# Nanobody recognition of a DUF3263 protein

The DUF3263 domain-containing protein from Actinomycetota presented a mixed chemical problem. Its largely helical site placed two tryptophans among lysines, arginines and glutamates, so a binder had to accommodate broad aromatic rings and charged groups within one small area.

Target sequence: MVSVDDPATEASDLADREQRILAFERQWWKLEGSKEQAIRNEFGFSPTRYYQLLNGLVDRPEALAYDPMTVKRLRRLRANRRRQRTARQLGIQL

Starting nanobody (VHH): QVQLQESGGGLVEAGGSLRLSCLGSGLISNFFEVGWFRQAPGKEREFVASIYISGGSTNYADSVKGRFTISRDNAKNTVYLQMSSLKPEDTAVYYCAGVTLDDEKVWGQGTQVTVSS

Backbone model:
Amino acid sequence: MVSVDDPATEASDLADREQRILAFERQWWKLEGSKEQAIRNEFGFSPTRYYQLLNGLVDRPEALAYDPMTVKRLRRLRANRRRQRTARQLGIQL
Amino acid sequence: QVQLQESGGGLVEAGGSLRLSCLGSGLISNFFEVGWFRQAPGKEREFVASIYISGGSTNYADSVKGRFTISRDNAKNTVYLQMSSLKPEDTAVYYCAGVTLDDEKVWGQGTQVTVSS
């Protein structure tokens, strides 16, 4: 099915769920309990599915335009975690 | 590894003022956001106020707007909560907490505030 919902004059759009994911990344730490429980409470799906969606969302230019501070923070966090994982596999102390 | 430590709690009369301090063991610039929470006996912990460390934007619970002011002093590694027009219902243990740039949530141990009528 071909999508025809992209208006020529508008910038990138984020779906409502994607906007809610970014809002959640701003506010989850204020909730009592674990992030994983808050994900289940807010979205109703597993943390594994949540992080798959988040990882894809963080790479999109539309997400950066929508919430640049949150997206830049999340990109830095992901890069740092990847660097730590690589160093551990290679036996390098960071 | 950053830790947060509250101070400034105590007993104060209704209508009075009190300033809480939250001192970071490391640079508070390592935090994305720092805030204050409180828990009265038998109640759930509730959000009070928060501040974005980089930009300085603030958020307040409705119950404290106009009476409490959150601020930061990055040079002193400290976040403050200025409480004014205190009411007995403000009696609680007040906790400082934050989320770091590495997505780590950090909580302080709490400081008791008691507002007498």
């Amino acid at each position: 099915m071909v999508s025809v919902d992209d208006p020529a004059t508008e910038a990138s759009d984020l779906a409502d769920r994607e906007q809610r994911i970014l809002a959640f990344e701003r506010q989850w730490w204020k909730l009592e309990g674990s992030k994983e429980q808050a994900i289940r409470n807010e979205f109703g799906f597993s943390p594994t599915r949540y992080y798959q969606l988040l990882n894809g969302l963080v790479d999109r230019p539309e997400a950066l335009a929508y919430d640049p501070m949150t997206v830049k923070r999340l990109r830095r966090l992901r890069a740092n975690r990847r660097r730590q994982r690589t160093a551990r596999q290679l036996g390098i102390q960071l | 590894q950053v830790q947060l430590q509250e101070s400034g709690g105590g007993l104060v009369e209704a209508g009075g003022s009190l300033r809480l301090s939250c001192l970071g063991s490391g640079l508070i610039s390592n935090f994305f956001e720092v805030g204050w929470f409180r828990q009265a006996p038998g109640k759930e912990r509730e959000f009070v106020a928060s501040i974005y460390i980089s930009g300085g934007s603030t958020n307040y619970a409705d119950s404290v707007k106009g009476r409490f002011t959150i601020s930061r002093d990055n040079a002193k590694n400290t976040v403050y909560l200025q409480m004014s027009s205190l009411k007995p219902e403000d009696t609680a243990v007040y906790y400082c907490a934050g989320v770091t740039l590495d997505d780590e949530k950090v909580w302080g141990q709490g400081t008791q505030v008691t507002v007498s009528s």

Nothing was measured in the laboratory: structures were predicted, and each effect was judged from the model's assessment of the interface. Residues are numbered sequentially along each chain, without an antibody numbering scheme. Each design was built on, and compared with, the baseline, meaning the best sequence up to that point.

## The surface around target W28, W29 and K30

The first design combined E33V+S50W+L101Q. Binder E33 had packed against and hydrogen-bonded to target W29 and formed a salt bridge with K30, while binder S50 grazed target K30 and binder L101 grazed target R76 and L77. The combination produced looser predicted binding than the baseline. No reliable pose emerged, and although losing the glutamate's interactions was a plausible cost, no single change could be blamed.

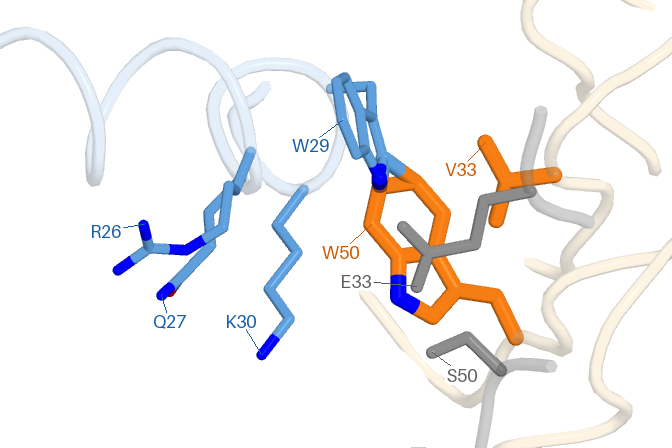
E33V and S50W near target W29 and K30, with old side chains gray, new ones orange and target residues blue. These views use one predicted model apiece and draw its polar contacts as dashes; the text goes by what most predictions agree on, which may be fewer bonds.

D103Y replaced a CDR3 aspartate that formed salt bridges with target K35 and R73 and packed against W28 and L77, though it also lay near the like-charged E25. Here the change lowered predicted binding. The complex could not be placed confidently, perhaps because a neutral ring could not compensate two positive charges.

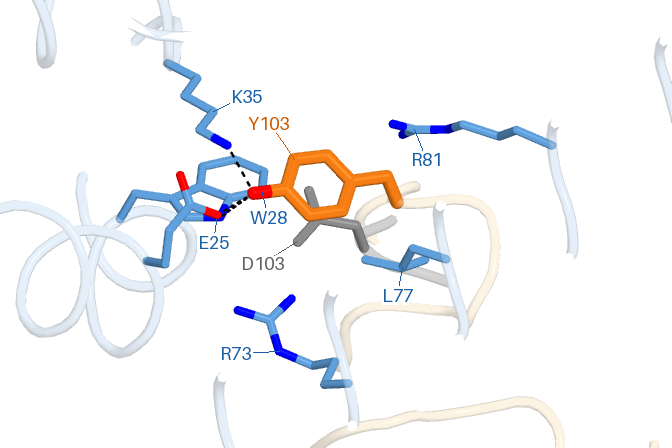
D103Y among target E25, W28, K35, R73, L77 and R81.

G98M+L101W+D103Y altered the same aspartate along with binder G98 and L101, which lightly touched target W29 and target R76 and L77, respectively. With these changes in place, modelled binding fell. The pose was again uncertain; since D103Y alone had done as much, little could be inferred about its companions.

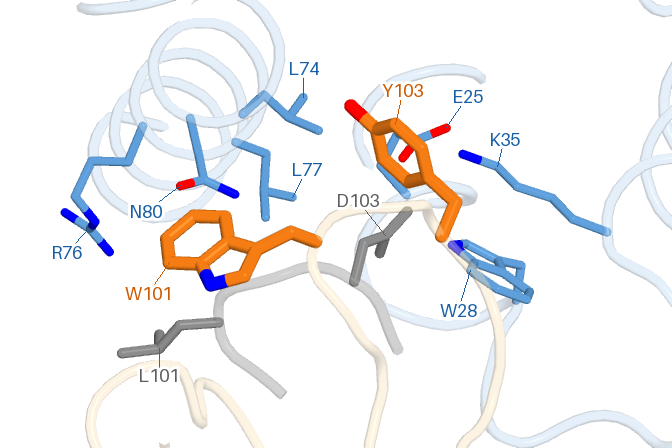
D103Y and L101W near target W28, K35, R76 and L77.

D103I exchanged the salt-bridging aspartate for a branched hydrocarbon. By the model's reckoning, this variant was a weaker binder than the baseline, and it had no dependable pose. Aromatic and aliphatic replacements had now both lost ground, suggesting that the negative charge mattered.

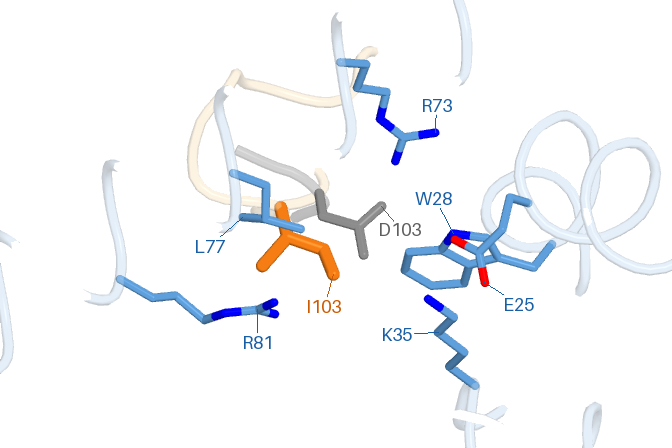
D103I among target E25, W28, K35, R73, L77 and R81.

S50Y enlarged the CDR2 serine that just reached target K30. It produced far looser predicted binding, with no convincing arrangement of the complex. The serine's light contact had probably concealed a space too narrow for a ring.

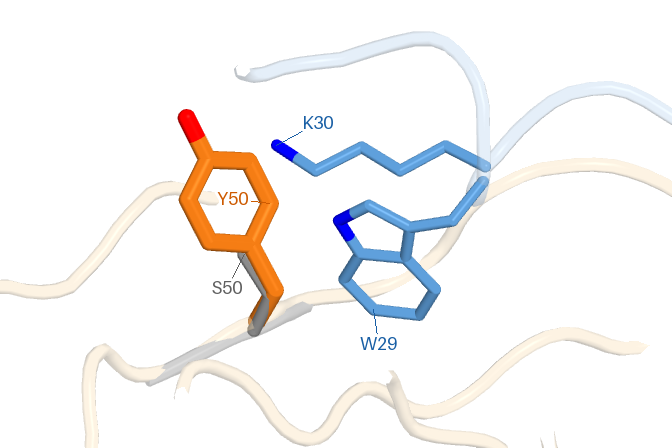
S50Y, laid onto the earlier pose, beside target W29 and K30.

## CDR1 and CDR2

F32Y added a hydroxyl to the CDR1 ring that lay against target M69 and R73. Here the change raised predicted binding, and it entered the baseline. The tyrosine kept only the R73 contact, while a backbone hydrogen bond appeared between binder D102 and target R81. A more polar ring may have suited the arginine, but the contacts did not establish the cause.

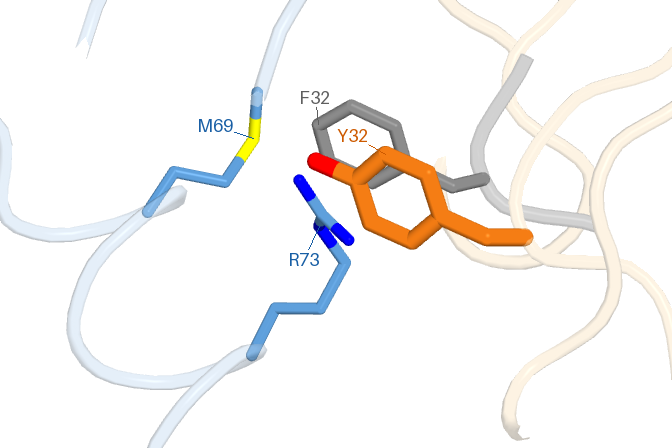
F32Y beside target M69 and R73.

G55S altered a CDR2 glycine with no persistent target contact. With serine in place, predicted binding stayed level. The serine also made no lasting contact and was not retained.

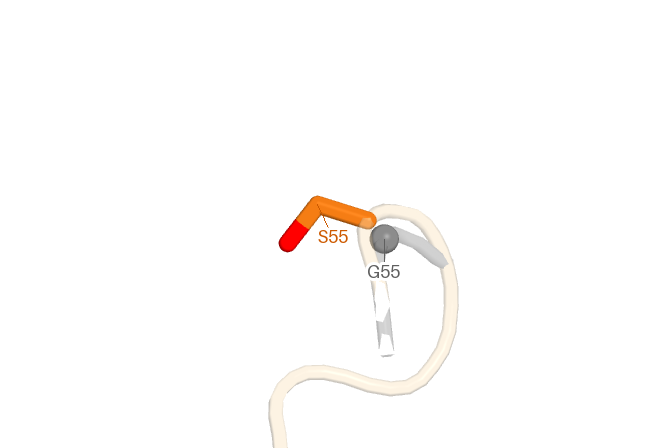
G55S, with no target residue close enough to be drawn.

V34L+G35D+Y52E changed binder V34 and G35, both of which brushed target W29, and binder Y52, which rested on target M69. By the model's reckoning, this was a far weaker binder, and its pose was unresolved. Crowding or burying a charge beside the tryptophan could have been responsible, as could losing the tyrosine ring.

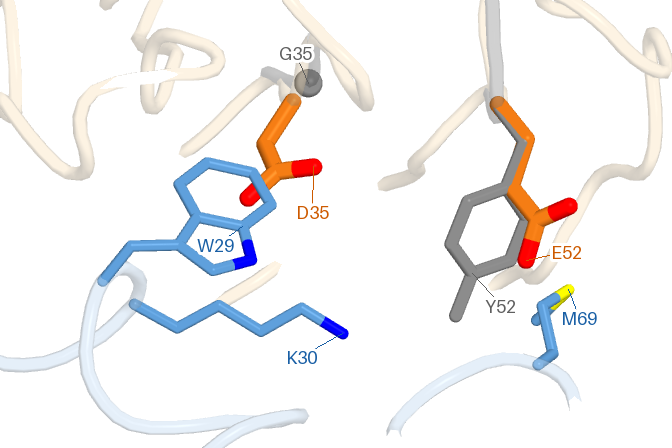
Y52E and G35D, laid onto the earlier pose, near target W29, K30 and M69.

Y32W enlarged the binder ring lying against target R73. It produced predicted binding equivalent to the baseline. Tryptophan touched both target M69 and R73, but the backbone hydrogen bond between binder D102 and target R81 disappeared. These effects may have offset each other, and tyrosine stayed.

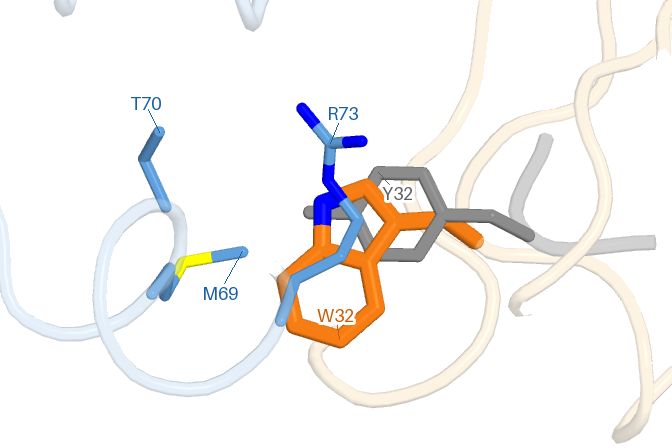
Y32W beside target M69, T70 and R73.

S50F returned to the binder serine at the edge of target K30. Here predicted binding dropped steeply, and no trustworthy pose remained. Phenylalanine lacks tyrosine's hydroxyl yet fared similarly, which pointed to bulk as the difficulty.

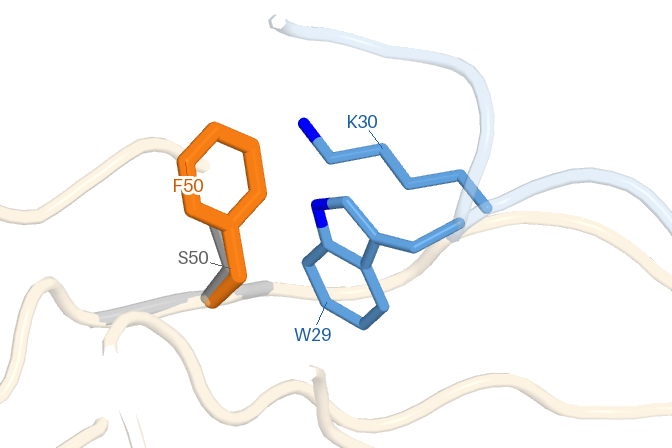
S50F, laid onto the earlier pose, beside target W29 and K30.

## CDR3 and the neighbouring loops

In N30S+V99I+T100D, only binder V99 had a steady target contact, against W29. With all three in place, modelled binding stayed level. Isoleucine reached both target W28 and W29, while the other two positions remained unengaged. The added packing brought no net benefit in this combination, which was not kept.

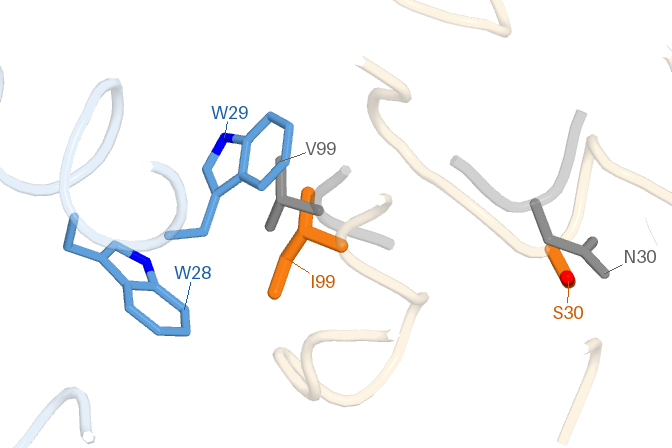
V99I and N30S, shown with target W28 and W29.

A97M lengthened an alanine at the base of CDR3 that scarcely reached target W29. By the model's reckoning, the variant was a far stronger binder, and it became the baseline. Methionine packed against W29, its flexible nonpolar chain probably filling space beside the indole ring.

The pose also shifted, so the gain may not have been purely local. Binder Y32 moved from target R73 to L77, binder Y52 moved from target M69 to R73, and binder E33 gained a salt bridge with R73. The backbone hydrogen bond between binder D102 and target R81 was lost.

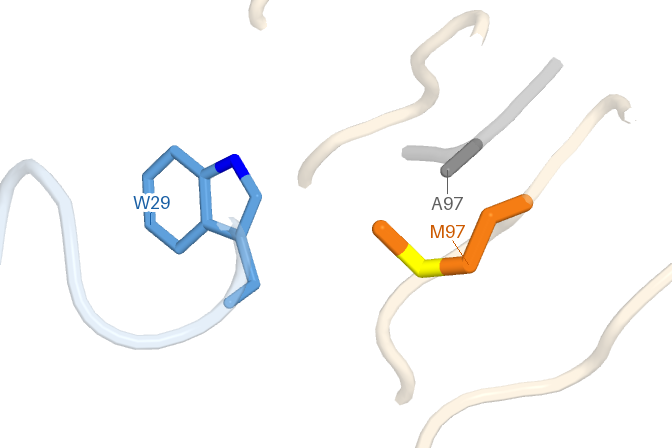
A97M beside target W29.

I53W+G55S+S57E changed two CDR2 residues without steady contacts, together with binder S57, which hydrogen-bonded to target R73. The set produced equivalent predicted binding and was not adopted. The glutamate gave up that bond and only skimmed target M69, while the other two stayed unengaged, so the bond appeared dispensable here.

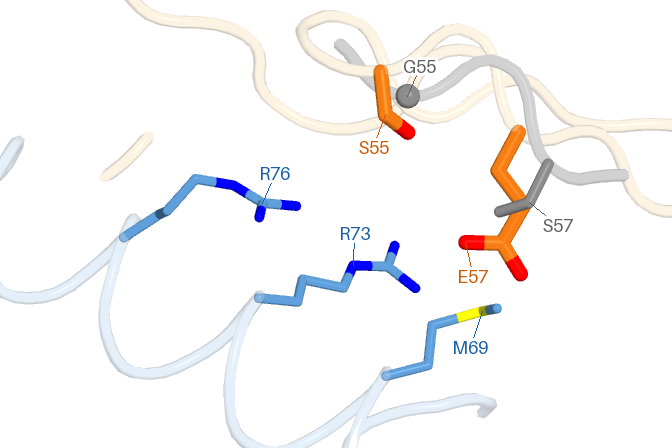
S57E and G55S near target M69, R73 and R76.

E104R reversed the charge of a CDR3 residue with no regular target partner. Here predicted binding held steady, leaving the baseline unchanged. Arginine formed a salt bridge with target E36, but such a pair, if exposed to water, may barely repay the cost of desolvating its charges.

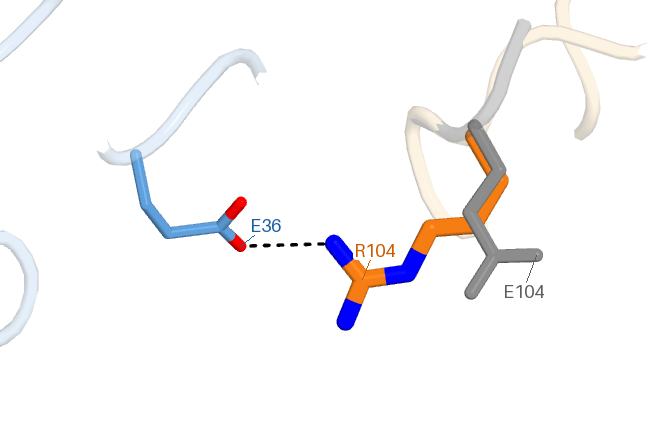
E104R beside target E36.

L101R replaced a binder leucine that now packed against target N80 and made a backbone hydrogen bond with R81. With arginine in place, predicted binding fell sharply. The backbone bond survived and the side chain lay against target L77, but binder E33 and S57 lost their salt bridge and hydrogen bond to target R73. A positive charge beside this arginine-rich helix probably disturbed the fit.

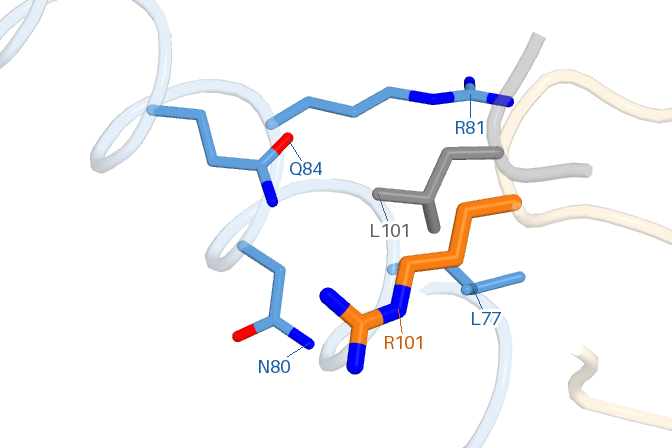
L101R among target L77, N80, R81 and Q84.

N30R changed a CDR1 asparagine that had no consistent target contact. By the model's reckoning, the variant was as good a binder as the baseline. Arginine found no partner either, which likely explained the indifference, and it was not retained.

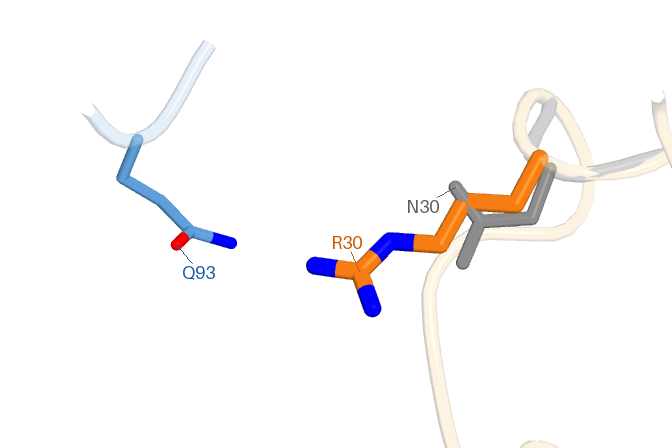
N30R, shown with target Q93.

## The target's 29–36 segment and the helix around R73

S57E+T100D+E104K replaced the binder serine hydrogen-bonded to target R73 and two CDR3 residues without steady contacts. Together they produced tighter predicted binding, and all three were carried forward. Binder E57 packed against target M69, binder K104 formed a salt bridge with target E36, and binder L101 gained contact with target Q84; binder D100 remained unengaged. The new acids may have complemented the basic surface, but both had appeared in neutral combinations earlier, and credit could not be assigned.

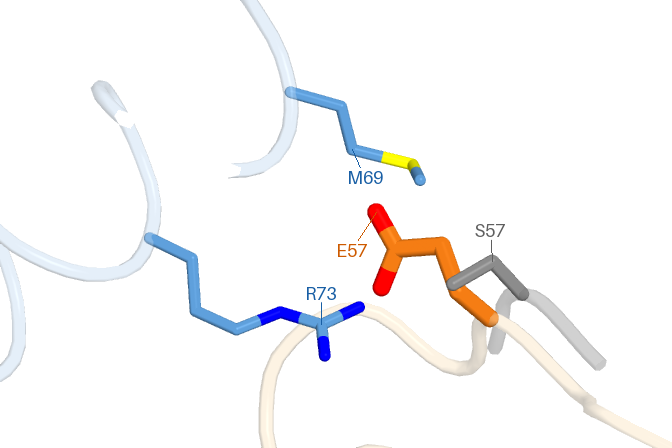
S57E near target M69 and R73.

K105N shortened a CDR3 lysine that lay along target W28 and W29 and hydrogen-bonded to the backbone of target W29, L31 and G33. Here the change greatly lowered predicted binding, leaving no confident placement. Asparagine presumably lacked both the length to cover the rings and the charged tip to engage several backbone carbonyls.

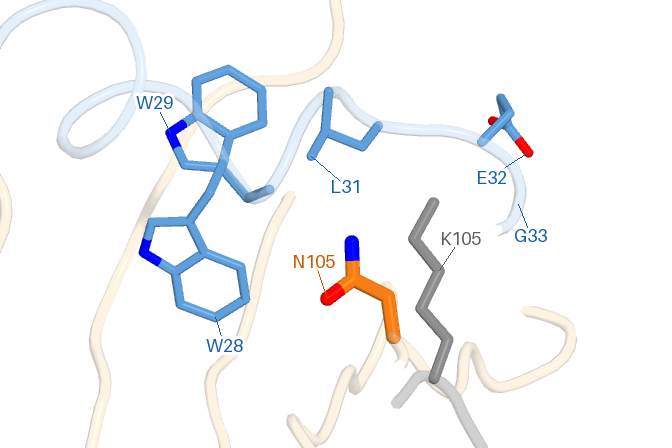
K105N beside target W28, W29, L31, E32 and G33.

K104E restored the original glutamate in place of the binder lysine paired with target E36. With this reversal in place, predicted binding stayed level, and the baseline was kept. The salt bridge vanished at no evident cost, agreeing with E104R and suggesting that the earlier three-change gain owed little to the lysine.

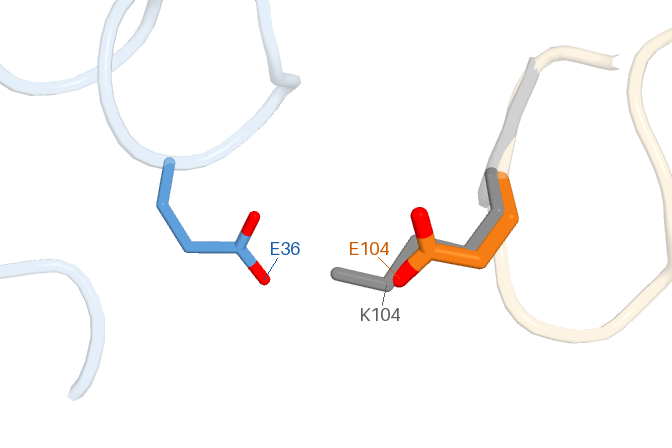
K104E beside target E36.

## The complete interface

The best design carried F32Y+S57E+A97M+T100D+E104K. It had a confidently modelled interface and was predicted to bind far better than the starting nanobody.

Final sequence: QVQLQESGGGLVEAGGSLRLSCLGSGLISNFYEVGWFRQAPGKEREFVASIYISGGETNYADSVKGRFTISRDNAKNTVYLQMSSLKPEDTAVYYCMGVDLDDKKVWGQGTQVTVSS

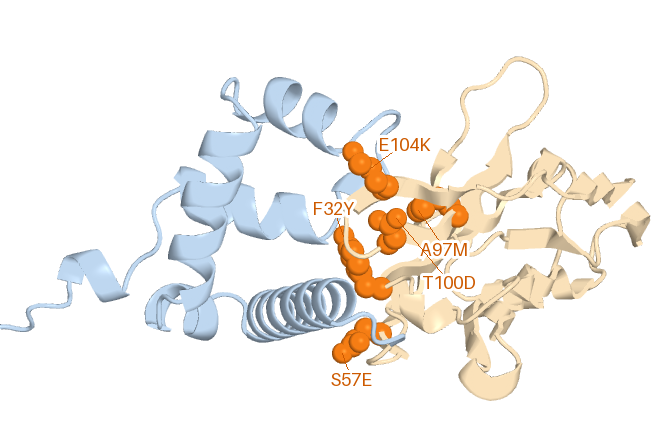
The final complex, with the target pale blue, the binder pale orange and side chains differing from the start as orange spheres.

The predictions favored close packing around target W28 and W29. This came from binder M97, the largest single gain, supported by V99 and by K105, whose long, positively charged side chain also reached the target backbone. Binder framework residues F37 and F47 covered target K30, and binder R45 paired with target E32, although these were never varied.

On the basic surface, the predictions favored an acid at binder 103, finally paired with target K35 and R81, tyrosine or tryptophan at binder 32, and leucine over arginine at binder 101. Binder E33 and Y52 engaged target R73 but were never tested singly. Binder positions 30, 55 and 104 tolerated the changes tried. The changes to avoid, according to the model, were an aromatic ring at binder 50, an uncharged replacement at 103, a positive charge at 101 and a short, neutral side chain at 105.